# Fitting an antibody to a DUF4242 domain

A glutamate in a loop of the DUF4242 domain-containing protein from Bradyrhizobium touches both chains of the antibody Fv examined here. Nearby lie a strand bearing two tryptophans and several charged side chains. All structures and outcomes that follow are computed predictions, not experimental measurements.

Target sequence: MPKKNCLIVHAAGRQLDLLRGEASRIARANKVDWWIDRADVGTLFCFEDANAADAFARTCDNFGVRCQDG

Starting Fv: VH: EVQLVESGGGLVKPGGSLRLSCAASGYSISDYRTHWVRQAPGKGLEWIGYINANIGSIHYNEKFKTRFTISVDKAKNSAYLQMNSLRAEDTAVYYCTRKDDDTGAFAYWGQGTLVTVSS VL: DIQMTQSPSSLSASVGDRVTITCRASEDIEGFLAWYQQKPGKVPKLLIYDASNLHTGVPSRFSGTGSGTDYTLTISSLQPEDVATYFCQQYISRTLTFGQGTKLEIK

Co-folded model of the target and the binder:
């Protein structure tokens, strides 16, 4: 089953660094935790709640970065 | 002014239980996760877990998950650490701590409360 | 869990010396690293966050550098009041971990 409130992010280098910064900003704004977890492909970004995960998914779309439910 | 005050420490026999309190003031406990960290005498810092009082989410260090329970009483603006099946190695000063908005690191610490587990 | 290993475990240095303490993470923590100072009998105090940013009120003789798995705390000119144990801590993972500490003394 996919992990709750996690997104597999297909990014590297500078894009990944920017997305880590955005994850931190989104989590702070939503008063929730966020963390990195392992994925077979890409990087798993996880959030304490769905609102933060949804906001992060939108950020990925705005950056043109492929992400999918983890 | 942000303050955290721990209480409830003391002497307890092995196998016993103890509940620690963390009273927060200067902010709502629902706005920030409350973390518990301990330090055995002369030793390093060990993270226990946190509670997010806003959404009811709790995350533990796996080492403590079966014996320790974190809870909150929003009306008292307080968090709690229930410790069961205590062992000598649980002897430590227990801190509650909170992250700072700007840093994401532990900027606010209580004074700590000493738990001694001894026959 | 991400293991944090500090080196050295203890050191002794003279006032005015440049002091370097290292912290190695078992996996990439992407600069999500804090340094704490704990003076004898006191509670921990945040020194540096995000690997290199000084927390408010921290003297400029303290600095942090590093990336990936390797991080360094430097005191450019050791002062007597810097006697303490120093801890690194990662906060990229949901489960937070600290280094074992480095005890700094004045000889």

Numbering runs sequentially along each chain. The glutamate, target Glu48, meets heavy-chain Tyr50, Asn52, Ile55 and Ser57 and light-chain Arg94. Each step modifies the best design so far, called the working design.

## Step 1: Heavy-chain D102E

Heavy-chain Asp102, in CDR-H3, only grazes target Arg28. The D102E variant is predicted to bind about as strongly, and the working design stays unchanged. Glutamate also just brushes Arg28, so the extra methylene apparently adds reach without finding a useful contact.

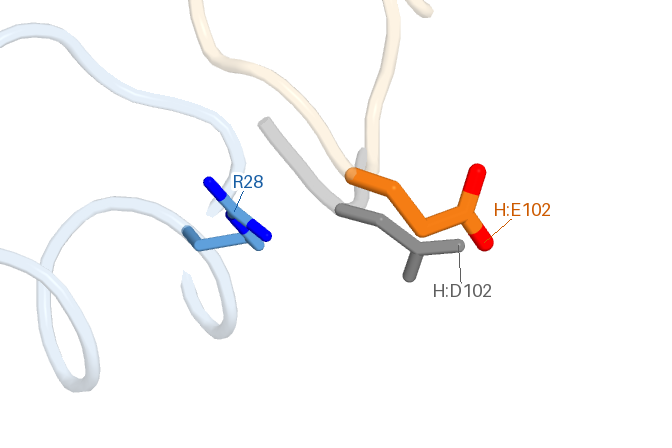
Heavy-chain D102E beside target Arg28, with the old side chain gray, the new one orange and target residues blue. Each close-up shows one of several predicted models, with close polar atoms joined by dashes; only those that persist from model to model count as bonds in the text.

## Step 2: Light-chain S93N

Light-chain Ser93, in CDR-L3, lightly touches target Trp35. The predicted outcome of S93N is a loss of affinity, and serine stays. The model cannot place the variant reliably. So faint a contact does not explain the loss, although a larger side chain might disturb the neighboring binder residues, Ile92 and Arg94.

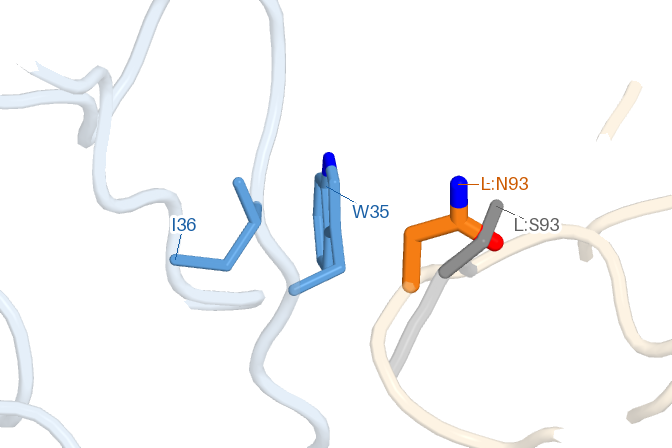
Light-chain S93N, overlaid on the earlier pose, with target Trp35 and Ile36.

## Step 3: Light-chain R94H

Light-chain Arg94, in CDR-L3, rests against target Trp35 and forms a salt bridge with Glu48. Per the model, R94H probably impairs recognition, so arginine stays. Histidine still meets Trp35, and the backbone of heavy-chain Thr103 gains a hydrogen bond to target Arg28, but the salt bridge disappears. A shorter, mostly neutral side chain seems unable to serve both the ring and the carboxylate.

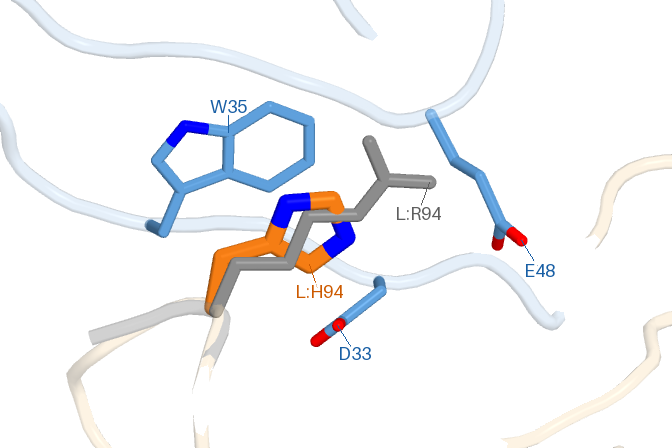
Light-chain R94H with target Asp33, Trp35 and Glu48.

## Step 4: Heavy-chain D101F and G104D, light-chain I92M and R94P

In CDR-H3, Asp101 grazes target Arg28 and Gly104 has no lasting contact. Light-chain Ile92 lies against target Ile36, their backbones hydrogen-bonded, while Arg94 holds Trp35 and Glu48. The variant is predicted to bind far worse and is set aside. No dependable pose emerges. Proline cannot supply the salt bridge, a plausible cause, but the four effects cannot be separated.

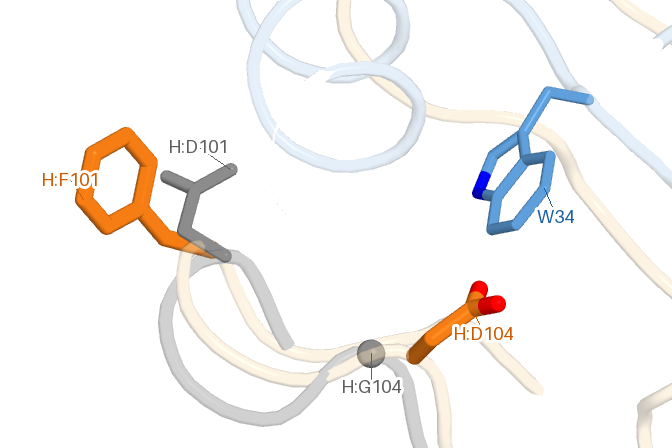
Heavy-chain D101F and G104D, overlaid on the earlier pose, with target Trp34.

## Step 5: Heavy-chain D31Y, Y50R and N52S, light-chain I92V

Heavy-chain Asp31 forms a salt bridge with target Lys31. In CDR-H2, Tyr50 hydrogen-bonds to target Asp33 and Glu48, and Asn52 to Glu48 and the Lys31 backbone. Light-chain Ile92 adjoins target Ile36. The model classes this combination as strongly affinity-reducing, and it is dropped. Its pose is uncertain; changing several polar partners together may unravel the network around Glu48.

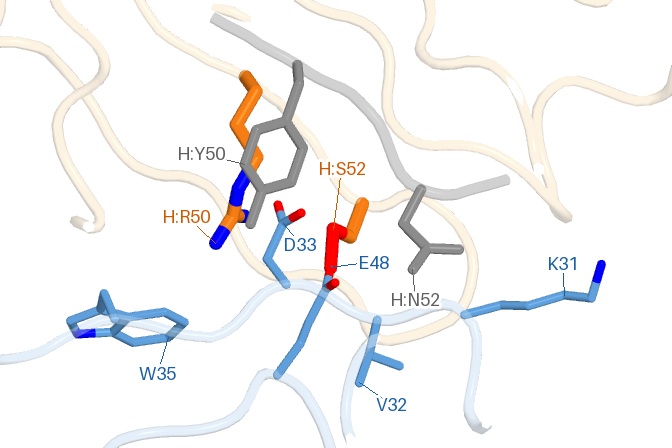
Heavy-chain Y50R and N52S with target Lys31, Val32, Asp33, Trp35 and Glu48.

## Step 6: Heavy-chain R33G

Heavy-chain Arg33, in CDR-H1, lies against target Asp33 and hydrogen-bonds to the Val32 backbone. The R33G variant is predicted to bind less strongly and is not kept. Glycine makes no stable contact, and heavy-chain Tyr50 loses its hydrogen bond to target Asp33, although light-chain Arg94 gains a salt bridge there. Removing the side chain may leave this part of the target loop unsupported.

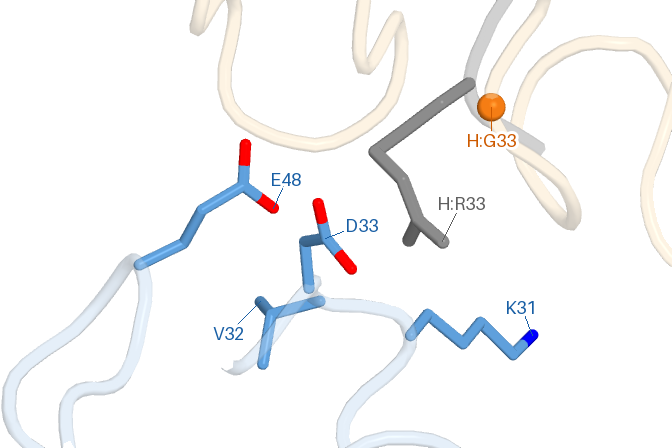
Heavy-chain R33G with target Lys31, Val32, Asp33 and Glu48.

## Step 7: Heavy-chain Y50M

Heavy-chain Tyr50 both presses against and hydrogen-bonds to target Asp33 and Glu48. For Y50M, the prediction is a loss of affinity, so tyrosine remains. The variant has no reliable pose. Methionine offers neither a rigid ring nor a hydroxyl, and probably makes a poor partner for two carboxylates.

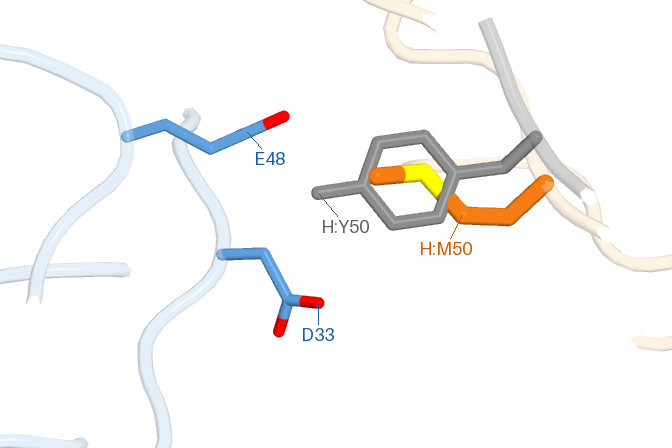
Heavy-chain Y50M with target Asp33 and Glu48.

## Step 8: Heavy-chain G104W

Heavy-chain Gly104, in CDR-H3, has no persistent target contact. Per the model, G104W probably leaves recognition intact, and the working design is unchanged. The indole settles against target Arg28. There appears to be room for a large ring, but an added contact need not bring a net benefit.

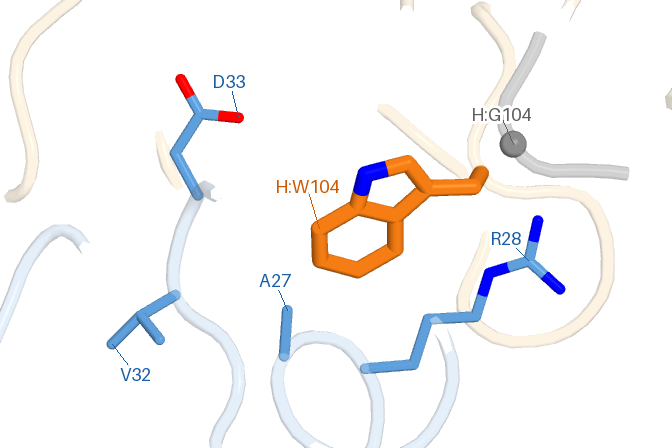
Heavy-chain G104W with target Ala27, Arg28, Val32 and Asp33.

## Step 9: Light-chain I92L

Light-chain Ile92 meets target Ile36 through side-chain packing and a backbone-to-backbone hydrogen bond. The I92L variant is expected to bind about as well, and isoleucine is retained. Leucine preserves both contacts, probably because it has the same size and nonpolar character and the hydrogen bond needs no side-chain atom.

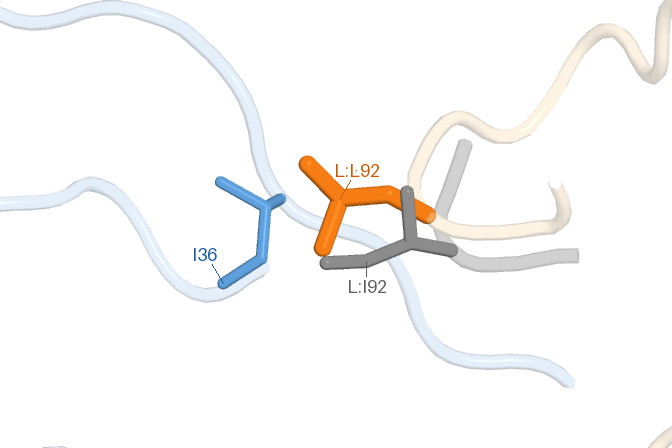
Light-chain I92L with target Ile36.

## Step 10: Heavy-chain S57N

Heavy-chain Ser57, in CDR-H2, sits against target Glu48 and hydrogen-bonds to it. The model classes S57N as strongly affinity-reducing, so serine stays. No trustworthy pose results. Asparagine can also donate hydrogen bonds, which suggests that this spot depends on the small size and precise placement of the hydroxyl.

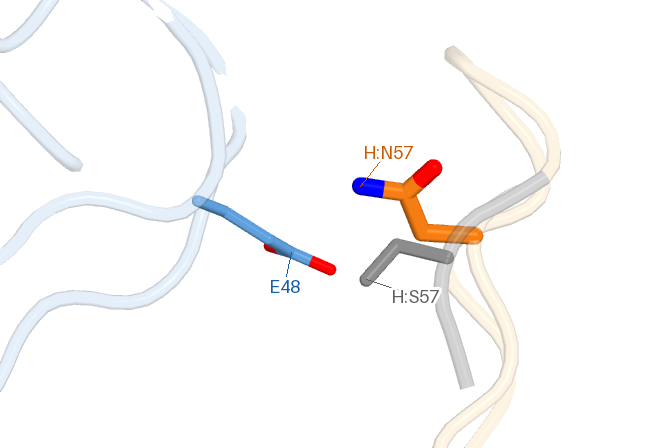
Heavy-chain S57N with target Glu48.

## Step 11: Heavy-chain N52V and D102N, light-chain F32M and R94H

Heavy-chain Asn52 links target Lys31 and Glu48, and Asp102 brushes Arg28. Light-chain Phe32 rests on target Arg20 and Trp34, and Arg94 on Trp35 and Glu48. This variant is expected to bind far less strongly and is discarded. Its placement is unresolved. R94H is unfavorable alone, and valine cannot make asparagine's side-chain hydrogen bonds, so the losses may compound.

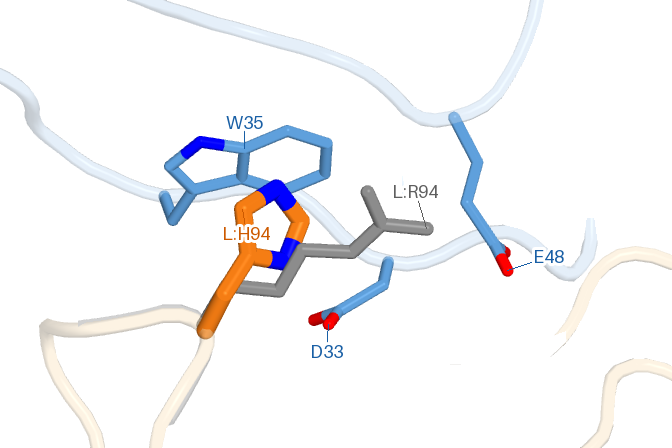
Light-chain R94H, overlaid on the earlier pose, with target Asp33, Trp35 and Glu48.

## Step 12: Heavy-chain N54Y

Heavy-chain Asn54, in CDR-H2, makes no consistent contact with the target. The predicted outcome of N54Y is a gain of affinity, and the variant becomes the working design. Tyrosine lies against target Lys31. Its ring likely covers the lysine's hydrocarbon stem, adding packing without giving up an existing contact.

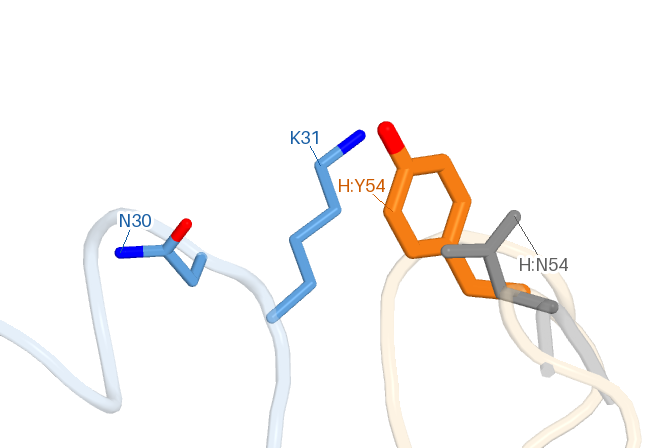
Heavy-chain N54Y with target Asn30 and Lys31.

## Step 13: Heavy-chain D31K, N52L and D101N, light-chain I92F

Heavy-chain Asp31 pairs with target Lys31, and Asn52 bonds to Lys31 and Glu48. Heavy-chain Asp101 now lies against target Arg28 and hydrogen-bonds to it through its own backbone. Light-chain Ile92 contacts target Ile36. Per the model, these replacements severely impair recognition, and none is kept. The pose is indeterminate. Setting lysine opposite lysine and removing the Asn52 amide are plausible causes, though neither is isolated.

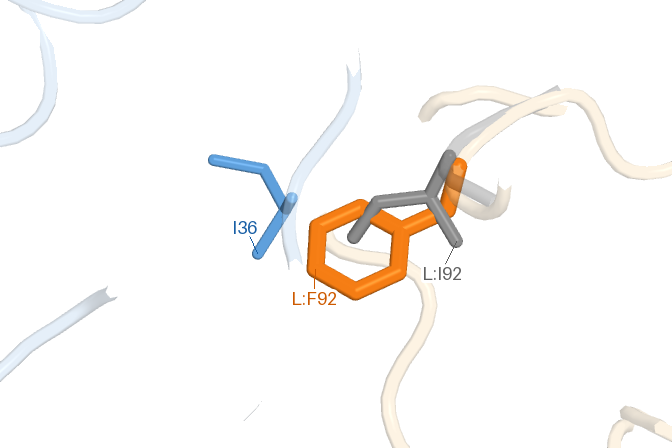
Light-chain I92F, overlaid on the earlier pose, with target Ile36.

## Step 14: Light-chain Y91R

Light-chain Tyr91, in CDR-L3, has no sustained target contact. The Y91R variant is predicted to bind better and becomes the working design, retaining heavy-chain Tyr54. Arginine makes no sustained contact either, so the contacts leave the gain unexplained. An indirect effect on loop shape or charge is possible.

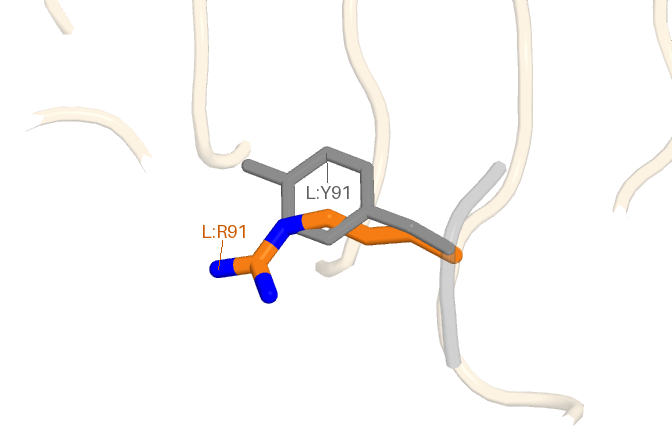
Light-chain Y91R, with no target residue close enough to be drawn.

## Step 15: Heavy-chain S57P

Heavy-chain Ser57 still hydrogen-bonds to target Glu48. The model classes S57P as strongly affinity-reducing, and serine remains. Proline touches Glu48 but makes no hydrogen bond. Heavy-chain Arg33 also loses the salt bridge it now has with target Asp33, gaining contacts with Val32 and the Lys31 backbone. Together with S57N, this points to a need for a small donor, although proline may also distort the loop.

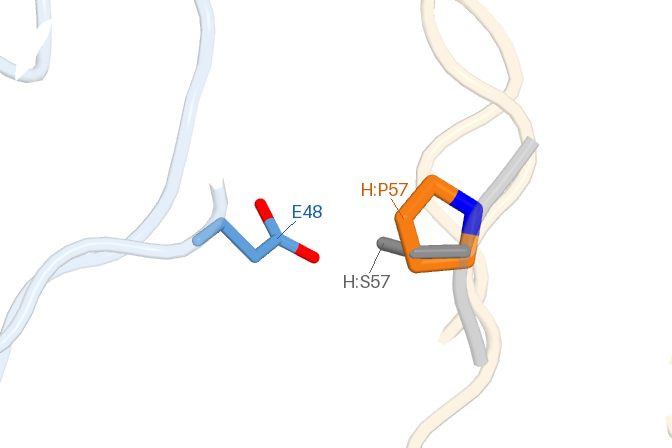
Heavy-chain S57P with target Glu48.

## Step 16: Heavy-chain N52D

Heavy-chain Asn52 touches target Glu48 and hydrogen-bonds to it and to the Lys31 backbone. The N52D variant is predicted to bind far less strongly and is set aside. The pose shifts, leaving the aspartate paired with target Arg28 but near the like charge of target Asp33. Other contacts form with Arg28 and Trp34, while heavy-chain Asp31 loses its salt bridge and Arg33 loses its hold on the target's Val32 and Asp33. Turning a donor into a negative charge beside Glu48 likely drives the rearrangement.

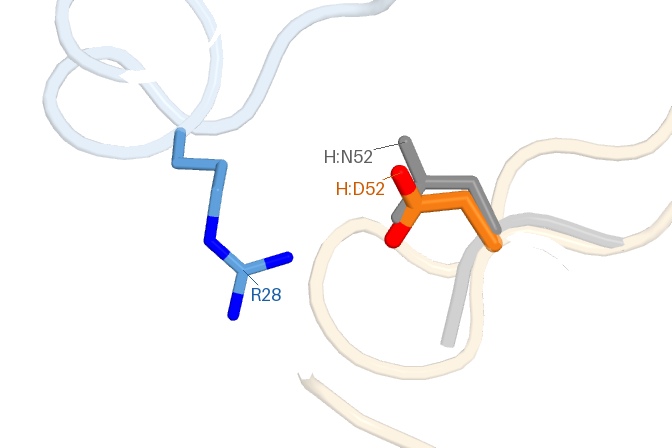
Heavy-chain N52D with target Arg28, the old binder overlaid on the new pose.

## Step 17: Heavy-chain R33I, light-chain E30M, F32L and H55Y

Heavy-chain Arg33 forms a salt bridge with target Asp33 and bonds to the Val32 backbone. In CDR-L1, Glu30 forms a salt bridge with target Arg20, and Phe32 rests on Arg20 and Trp34. His55, in CDR-L2, has no regular contact. The predicted outcome is a gain of affinity, and all four replacements enter the working design.

Light-chain Met30 spreads across target Leu16, Arg20, Ile36 and Thr43, its backbone hydrogen-bonding to Arg20. Leu32 only skims Arg20, Trp34 and Ile36, and Tyr55 remains uninvolved. Heavy-chain Ile33 keeps the packing on target Asp33 that glycine lacked. Heavy-chain Tyr32 and the Asp31 backbone gain contacts with target Arg28, while Asn52 stops packing on Glu48 but keeps its hydrogen bond. Broader nonpolar contact may outweigh two lost salt bridges, though no single replacement can be credited.

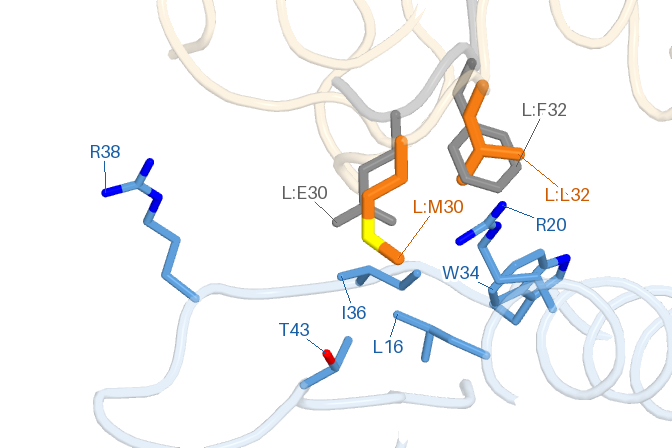
Light-chain E30M and F32L with target Leu16, Arg20, Trp34, Ile36, Arg38 and Thr43.

## The resulting design

The best design overall is that of step 17, carrying heavy-chain R33I and N54Y and light-chain E30M, F32L, H55Y and Y91R. It is predicted to bind far better than the starting Fv, with a confidently modelled interface.

Final Fv: VH: EVQLVESGGGLVKPGGSLRLSCAASGYSISDYITHWVRQAPGKGLEWIGYINAYIGSIHYNEKFKTRFTISVDKAKNSAYLQMNSLRAEDTAVYYCTRKDDDTGAFAYWGQGTLVTVSS VL: DIQMTQSPSSLSASVGDRVTITCRASEDIMGLLAWYQQKPGKVPKLLIYDASNLYTGVPSRFSGTGSGTDYTLTISSLQPEDVATYFCQQRISRTLTFGQGTKLEIK

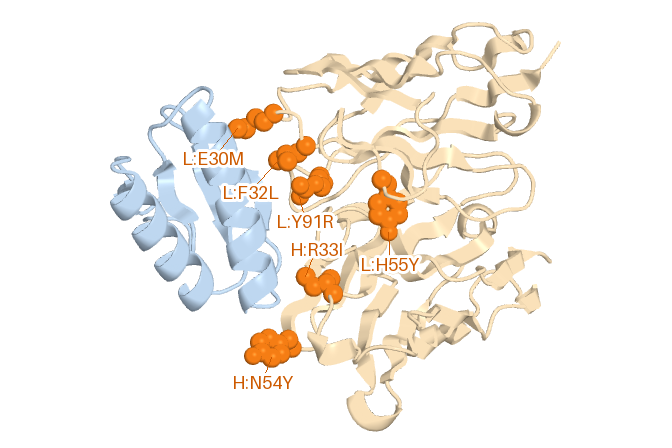
The whole final complex, with the target pale blue, the binder pale orange and side chains that differ from the start as orange spheres.

## What this target wants from a binder

The predictions favor precise polar partners around target Glu48: a hydroxyl-bearing ring at heavy-chain 50, a neutral amide at 52, a small hydroxyl at 57, and arginine at light-chain 94, which also covers target Trp35.

Around this center, they favor added packing. Tyrosine at heavy-chain 54 suits target Lys31, and either isoleucine or leucine at light-chain 92 suits Ile36. Methionine at light-chain 30 and isoleucine at heavy-chain 33 are supported only as part of a group, while arginine at light-chain 91 helps for reasons unknown. The best design also keeps acidic partners for target Lys31, Arg28 and Arg38 at heavy-chain 31, heavy-chain 101 and light-chain 27, respectively.

The predictions argue against a negative charge at heavy-chain 52, methionine at 50, asparagine or proline at 57 and glycine at 33, and against asparagine at light-chain 93 or histidine at 94. Above all, they favor leaving the network around Glu48 intact and building on its margins.